User: The target is an ASCH domain-containing protein from Sphingomonas: MTEGATKALTIWQPWASLIMLGAKPYEWRRWKAPASMVGKRIVIHAGARRTTTEEIWGLIQSVIHEVNAIEEQRPVEHPTALDVYKALPFLLNIYDGGIRLPLSAGLGTVVIGEPRLAGDLGFPIDSDRPQDQNWGWPMLDVQPFADPIPMRGAQGFWKWCDASNAVENLLL

The starting minibinder is: MEEEKKKLKEEFEEVERELVRVIVKLRRLKKKGKPGSDEFEELAELLEKLIKKNKKIVKALGPGEVGVDHFDFARLFERLIKR

Backbone model:
Amino acid sequence: MTEGATKALTIWQPWASLIMLGAKPYEWRRWKAPASMVGKRIVIHAGARRTTTEEIWGLIQSVIHEVNAIEEQRPVEHPTALDVYKALPFLLNIYDGGIRLPLSAGLGTVVIGEPRLAGDLGFPIDSDRPQDQNWGWPMLDVQPFADPIPMRGAQGFWKWCDASNAVENLLL
Amino acid sequence: MEEEKKKLKEEFEEVERELVRVIVKLRRLKKKGKPGSDEFEELAELLEKLIKKNKKIVKALGPGEVGVDHFDFARLFERLIKR
């Protein structure tokens, strides 16, 4: 399951789970993924931060607004950059208390694709300067773990340990 | 076999979109105070059929093909319809 993945990237919920669902095709950063990481399989790790009910509700409203715009054939003024048809049922289940978001855990693996500028993907931008735009890191070949693997996170790309070490580290 | 799996994935995506359309419409009707309307009842029946279809497709594809946190629409149906 983690075979071939030696590095992890910590992402706050619900974004980490949305990646693993296939609902978040890009991880957005102000910089490109390092060239050495493009094409590599990494672990997506959910951070320790608890998402509030208000944050989930706000995201649900944005997703519903986008669904309505699409279904009514109106322009999407503030795109979520999500597959809203995958995202909405998941977010509603979180909000209704049917699912709990895993925290401080590896969720699965993805392959990092070639970074793309927001403007090149057709998203609204505030500036045409490349250094002022966000980069989308494609989240490819999503492979979830059967169960989340408890693990403390770190900043940036960090060294991923095997599952047996994950349990021991969590208890410390 | 690969062609058959591709068709199932396309059907899965279609059912997901239909489920979301119905959920959004039901939620809107409930907010407008119309949960007893003929339209609400018709959409609730459609939602139930789509949930059954989704379960069949998910079973046939397996969890690795549909994502890590696949949503159980039956739970959402219960809360949306409310006894």
């Amino acid at each position: 399951m983690t075979e071939g993945a030696t590095k992890a990237l910590t992402i706050w919920q619900p974004w980490a789970s949305l990646i693993m669902l296939g609902a978040k095709p890009y991880e957005w950063r102000r910089w490109k993924a390092p060239a050495s990481m493009v094409g590599k399989r990494i672990v997506i790790h959910a951070g320790a931060r608890r998402t509030t009910t208000e944050e989930i509700w706000g995201l649900i409203q944005s997703v519903i607004h986008e669904v309505n715009a699409i279904e009514e054939q109106r322009p999407v003024e503030h795109p979520t950059a999500l597959d809203v048809y995958k995202a909405l049922p998941f977010l509603l289940n979180i909000y209704d208390g049917g699912i709990r978001l895993p925290l401080s855990a590896g969720l699965g693996t993805v392959v990092i694709g070639e970074p793309r500028l927001a403007g090149d993907l057709g998203f609204p931008i505030d500036s045409d300067r490349p250094q002022d735009q966000n980069w989308g890191w494609p989240m490819l070949d999503v492979q979830p773990f059967a169960d989340p693997i408890p693990m403390r996170g770190a900043q940036g790309f960090w060294k991923w340990c095997d599952a047996s070490n994950a349990v021991e580290n969590l208890l410390l | 076999m690969e062609e058959e799996k591709k068709k199932l994935k396309e059907e899965f995506e279609e059912v997901e979109r239909e489920l979301v359309r119905v959920i959004v419409k039901l939620r809107r009707l409930k907010k407008k105070g119309k949960p007893g309307s003929d339209e609400f009842e018709e959409l609730a029946e459609l939602l139930e059929k789509l949930i059954k279809k989704n379960k069949k497709i998910v079973k046939a594809l397996g969890p690795g093909e549909v994502g890590v946190d696949h949503f159980d629409f039956a739970r959402l149906f219960e809360r949306l319809i409310k006894r």

Where do they meet?

Reply: On the binder's first helix, V20 rests against target V67, Y85 and P89, flanked by salt bridges. A binder loop and the third helix cover target L21, P89, F90, L92, D96 and G98. All structures and binding outcomes here are predicted, not measured.

User: Would binding be better or worse after E16→P, V66→M, F73→K and R79→H? Binder E16 pairs with target K86, F73 touches target P89, R79 meets target D96, and V66 has no steady partner.

Reply: Far worse, by prediction, with no reliable placement on the target. Proline may disrupt the first helix, though any of these substitutions could contribute. The start remains the working design.

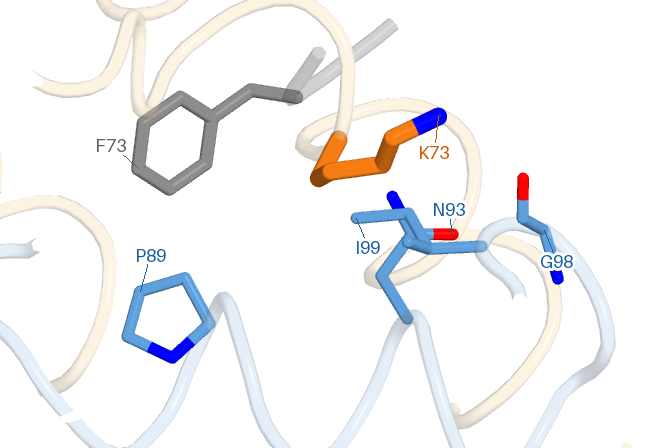
F73→K near target P89, with the old side chain gray, the new one orange and target residues blue. Dashes in these pictures mark polar contacts in a single prediction; the text goes by what most predictions agree on, which may be fewer bonds.

User: Is complex formation favoured by V20→L, R27→K, V66→T and V68→K? Besides V20's hydrophobic contacts, binder R27 touches target I64 and V68 touches target L21.

Reply: Strongly disfavoured in the prediction, and no convincing complex emerges. Leucine may crowd valine's spot, but its effect isn't isolated.

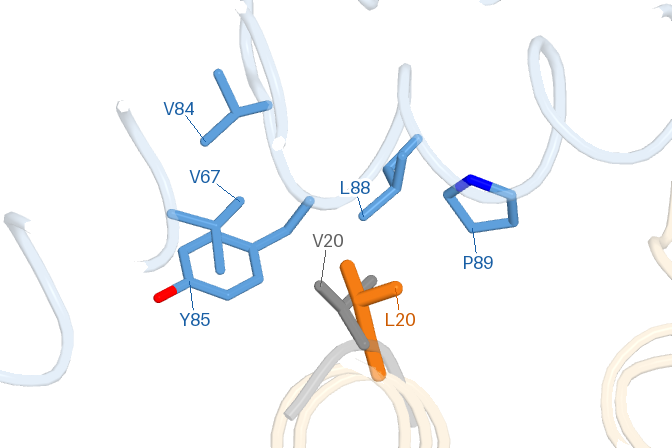
V20→L beside target V67, Y85 and P89.

User: Tell me how V20→M with F71→Y compares. Both original residues touch target P89, and binder F71 also meets target F90.

Reply: Predicted binding is far worse, with no dependable pose. A longer chain or an added hydroxyl may fit these nonpolar contacts poorly.

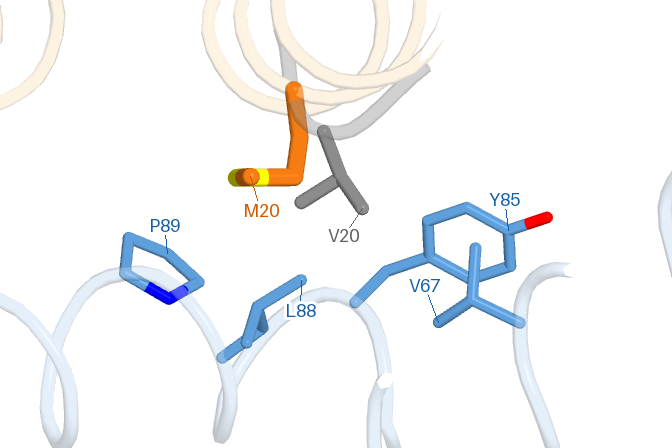
V20→M among target V67, Y85, L88 and P89.

User: Should V20→Q with R27→W bind worse? The old residues cover target V67, Y85, P89 and I64.

Reply: Yes, it is expected to bind worse, and its placement is uncertain. Polar glutamine may suit that hydrophobic patch badly, or tryptophan may be too bulky.

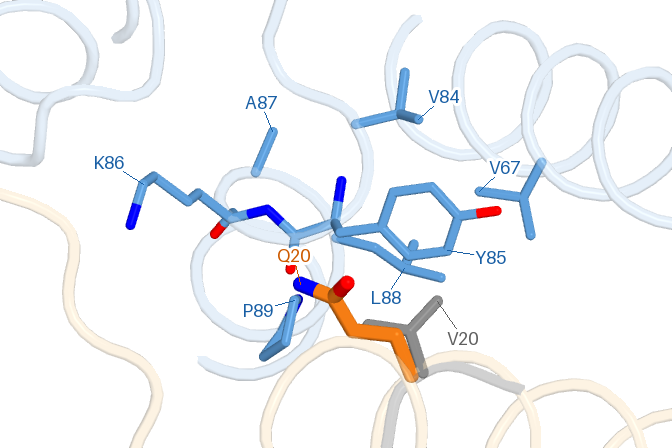
V20→Q near target V67, Y85 and P89.

User: Better or worse after E16→I, R21→M, G67→S and R79→Y? Binder E16 and R21 form salt bridges with target K86 and E71, G67 grazes target M20 and P144, and R79 meets target D96.

Reply: Far worse, as modelled, without a settled arrangement. Removing charges that face opposite charges is a plausible cause.

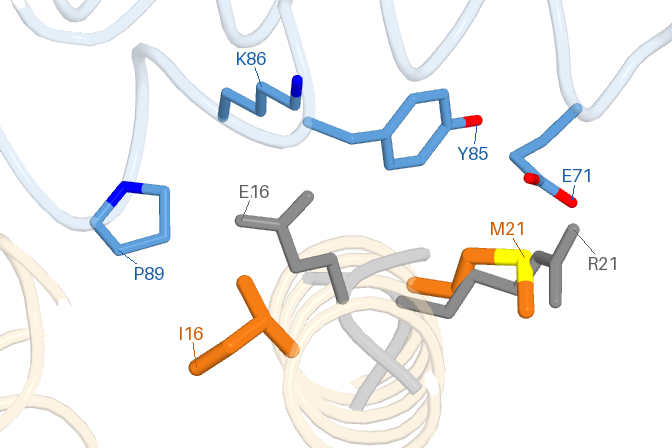
R21→M and E16→I with target E71 and K86.

User: Do R17→L, F71→W, D72→N and F73→Q favour the complex? Binder R17 lies against target Y85, the phenylalanines share target P89, and D72 brushes target N93.

Reply: They are predicted to disfavour it, and the binder shifts. L17 keeps target Y85 and W71 keeps target P89 but loses F90, while binder N72 and Q73 lack steady partners. Binder R75 trades target G98 for a salt bridge with D96, binder L80 reaches target L92, and E16's bridge breaks. Reduced aromatic packing may outweigh the gains.

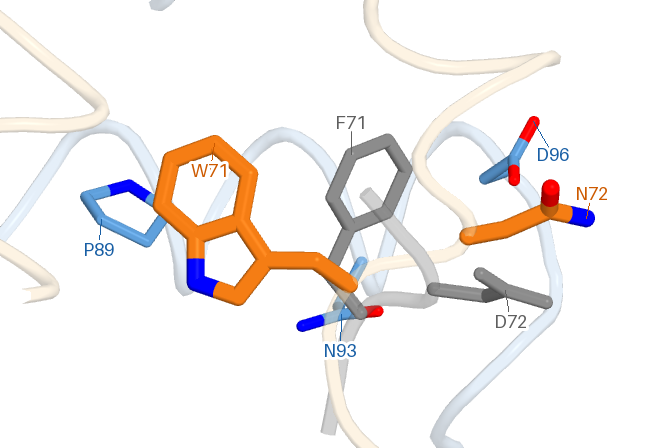
F71→W and D72→N near target P89, N93 and D96.

User: Tell me where R17→G with R21→F leaves binding. These arginines contact target Y85 and E71.

Reply: Far worse in the prediction, with no trustworthy pose. Glycine can loosen a helix and phenylalanine cannot form a salt bridge, so either might be responsible.

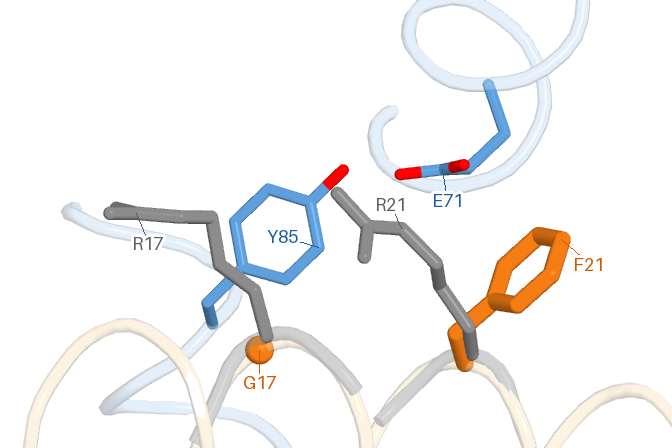
R21→F and R17→G beside target E71 and Y85.

User: Should E16→K, F71→N, D72→E and F73→Y weaken binding? The originals meet target K86, P89, F90 and, faintly, N93.

Reply: Yes, computed binding is much worse, and the binder finds no clear position. Lysine may repel target K86, and asparagine probably sacrifices hydrophobic packing.

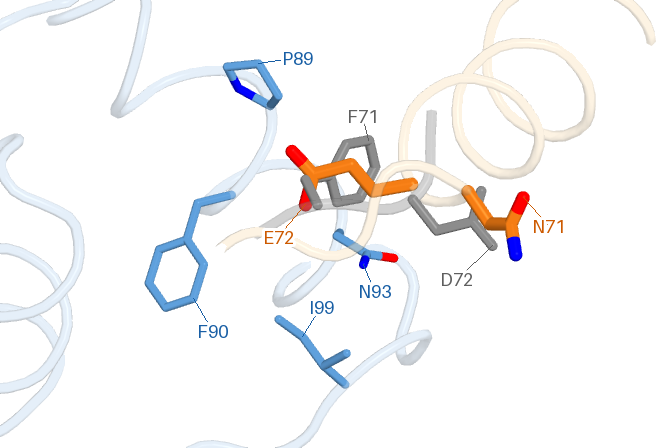
D72→E and F71→N near target P89, F90 and N93.

User: Better or worse with V24→K and G67→M? Binder V24 skims target V67, N68 and L88, while G67 skims target M20 and P144.

Reply: Far worse, by prediction, with no credible complex. Such light contacts explain little, although both positions may lack room for long side chains.

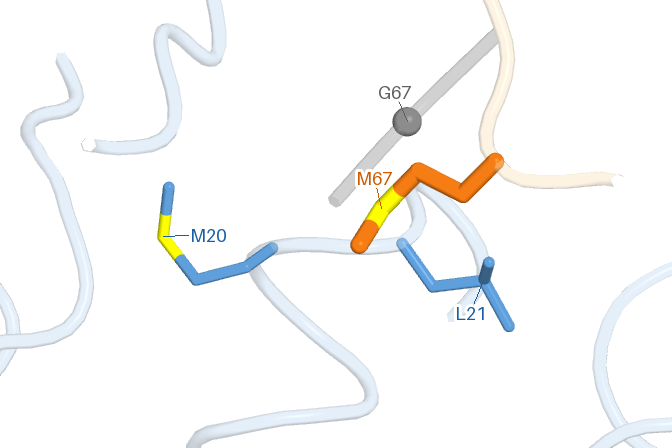
G67→M beside target M20 and L21.

User: Is association favoured by V20→L, R27→K, V68→I and D72→T? In order, the old residues meet the target's V67 patch, I64, L21 and, marginally, N93.

Reply: Heavily disfavoured, as modelled, with placement unresolved. V20→L and R27→K also appeared together in an earlier losing design, which casts suspicion on them without separating them.

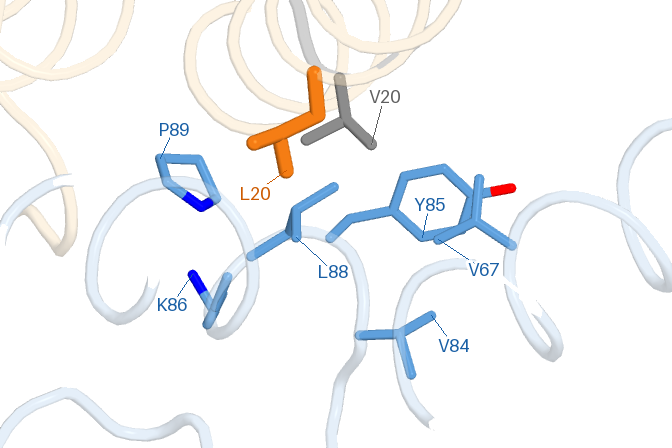
V20→L among target V67, Y85, L88 and P89.

User: Tell me whether D69→Q with L76→I helps or hurts. Binder D69 has no steady partner, and L76 touches target L92.

Reply: Predicted binding is better, and this becomes the working design. I76 keeps target L92 and adds P89, while Q69 lightly brushes target S17, L21 and F90. Isoleucine's branching may fit better, and removing a charge near nonpolar residues may also help.

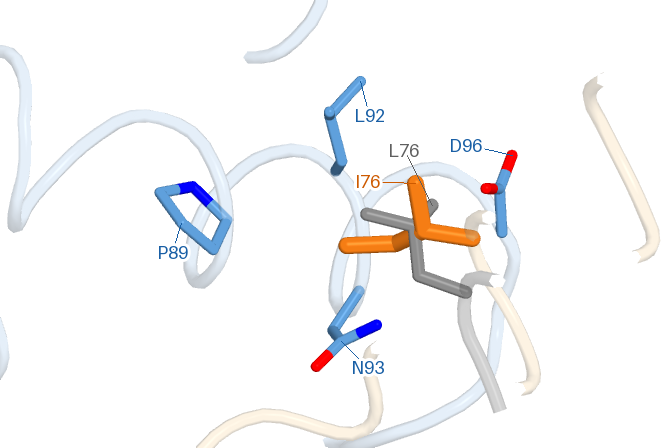
L76→I beside target P89 and L92.

User: Should adding K6→A, E48→L, V68→L and F77→Y make binding worse? Of these, only V68 has a steady contact, now with target P144.

Reply: No, it is expected to bind far better, and all four join the working design. L68 spans target M20, L21 and P144, while the others still make no lasting contact. Leucine plausibly fills that hydrophobic patch more fully, though the other substitutions could help through the binder's fold.

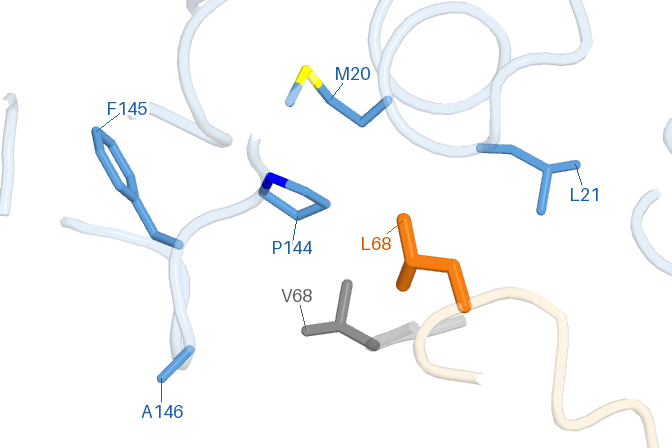
V68→L with target M20, L21 and P144.

User: Better or worse after R17→Y, R21→A, F71→W and I76→F? The arginines meet target Y85 and E71, F71 now covers target L21, P89 and F90, and I76 touches target P89 and L92.

Reply: Far worse, by prediction. Y17 and A21 keep their partners, but the salt bridge goes. W71 lies on target P89, L92 and N93, and binder F76 disengages. Binder L68 trades target M20 and L21 for F90, and D72 loses a backbone hydrogen bond to target N93. Binder V24 and Q69 gain target N68 and L21. The larger rings may displace the loop.

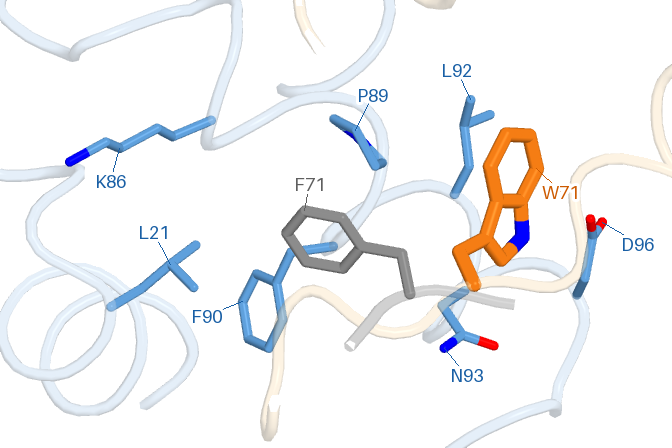
F71→W near target P89, F90, L92 and N93.

User: Do V20→L, R27→F, L68→V and F71→Y favour the complex? V20 sits on target V67, Y85, L88 and P89, R27 on target I64, and the loop pair share target L21.

Reply: They strongly disfavour it in the prediction, leaving no reliable pose. Valine may give up L68's reach, and every design replacing V20 has fared worse, though always alongside other substitutions.

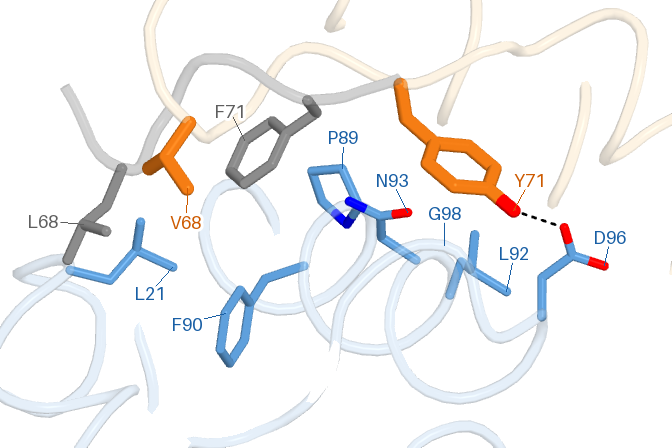
F71→Y and L68→V near target L21, P89 and F90.

User: Tell me how R17→K with F71→L compares. R17 touches target Y85, and F71 covers target L21, P89 and F90.

Reply: Modelled binding is worse. K17 keeps target Y85, but L71 retains only target F90. Binder E13 and E16 gain salt bridges with target K86, apparently too little to replace the ring's broad packing.

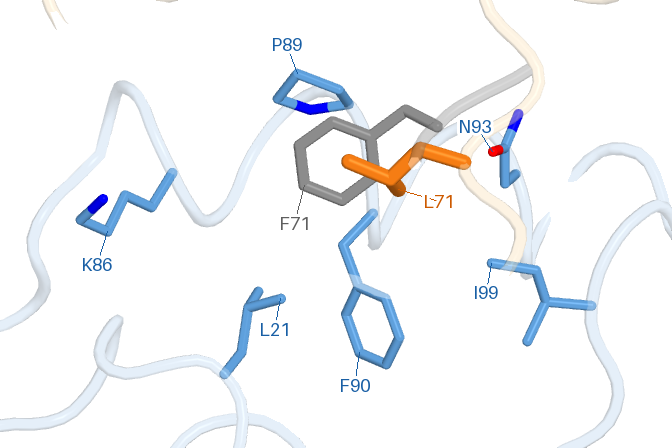
F71→L beside target L21, P89 and F90.

User: Should Q69→Y, F73→I, R75→M and R79→N bind worse than the working design? Q69 now touches target K86 and F73 target P89. Both arginines hydrogen-bond to target D96's backbone, and R75 also touches target G98.

Reply: Yes, far worse, as computed. Y69 moves to target L21, I73 merely grazes target N93, and M75 keeps only target G98. N79 still hydrogen-bonds to target D96. Binder E16 regains its bridge, while L68 loses target M20. Losing the F73 and R75 contacts may loosen the third helix's hold.

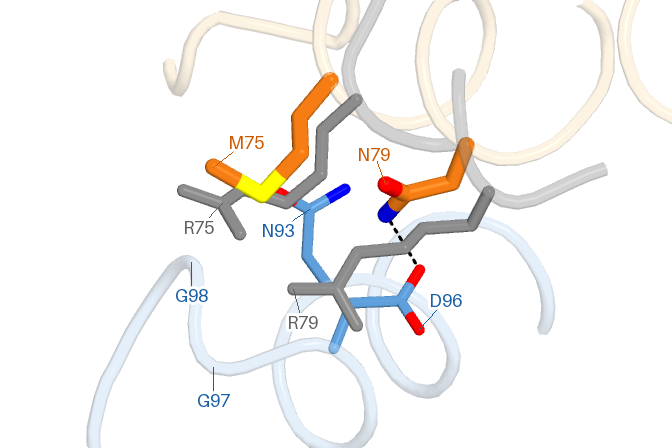
R75→M and R79→N near target D96 and G98.

User: Which design is best overall?

Reply: The one carrying K6→A, E48→L, V68→L, D69→Q, L76→I and F77→Y, with a confidently modelled interface and far better predicted binding than the start: MEEEKAKLKEEFEEVERELVRVIVKLRRLKKKGKPGSDEFEELAELLLKLIKKNKKIVKALGPGEVGLQHFDFARIYERLIKR

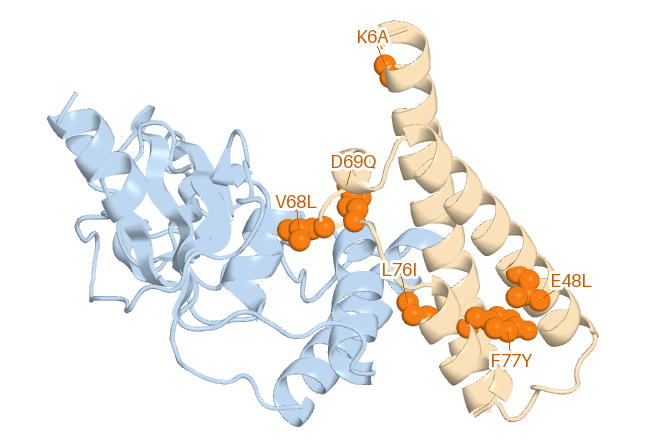
The final complex, target pale blue and binder pale orange, with side chains that differ from the start as orange spheres.

User: What does this target want from a binder?

Reply: The predictions favour closely fitted hydrophobic side chains, though no substitution is tested alone. Binder V20 suits target V67, Y85, L88 and P89, and L68 suits target M20, L21 and P144. Binder F71, F73 and I76 gather around target P89, with neutral Q69 in the adjoining loop.

Around these, the favoured design has arginines: R17 on target Y85, R27 on target I64, R21 and R28 pairing with target E71 and E72, and R75 and R79 bonding to target D96's backbone.

The predictions argue against enlarging binder V20, swapping F71 for smaller, larger or more polar residues, stripping those arginines, or putting proline or glycine in the first helix. Extra salt bridges do not appear to repay lost hydrophobic packing.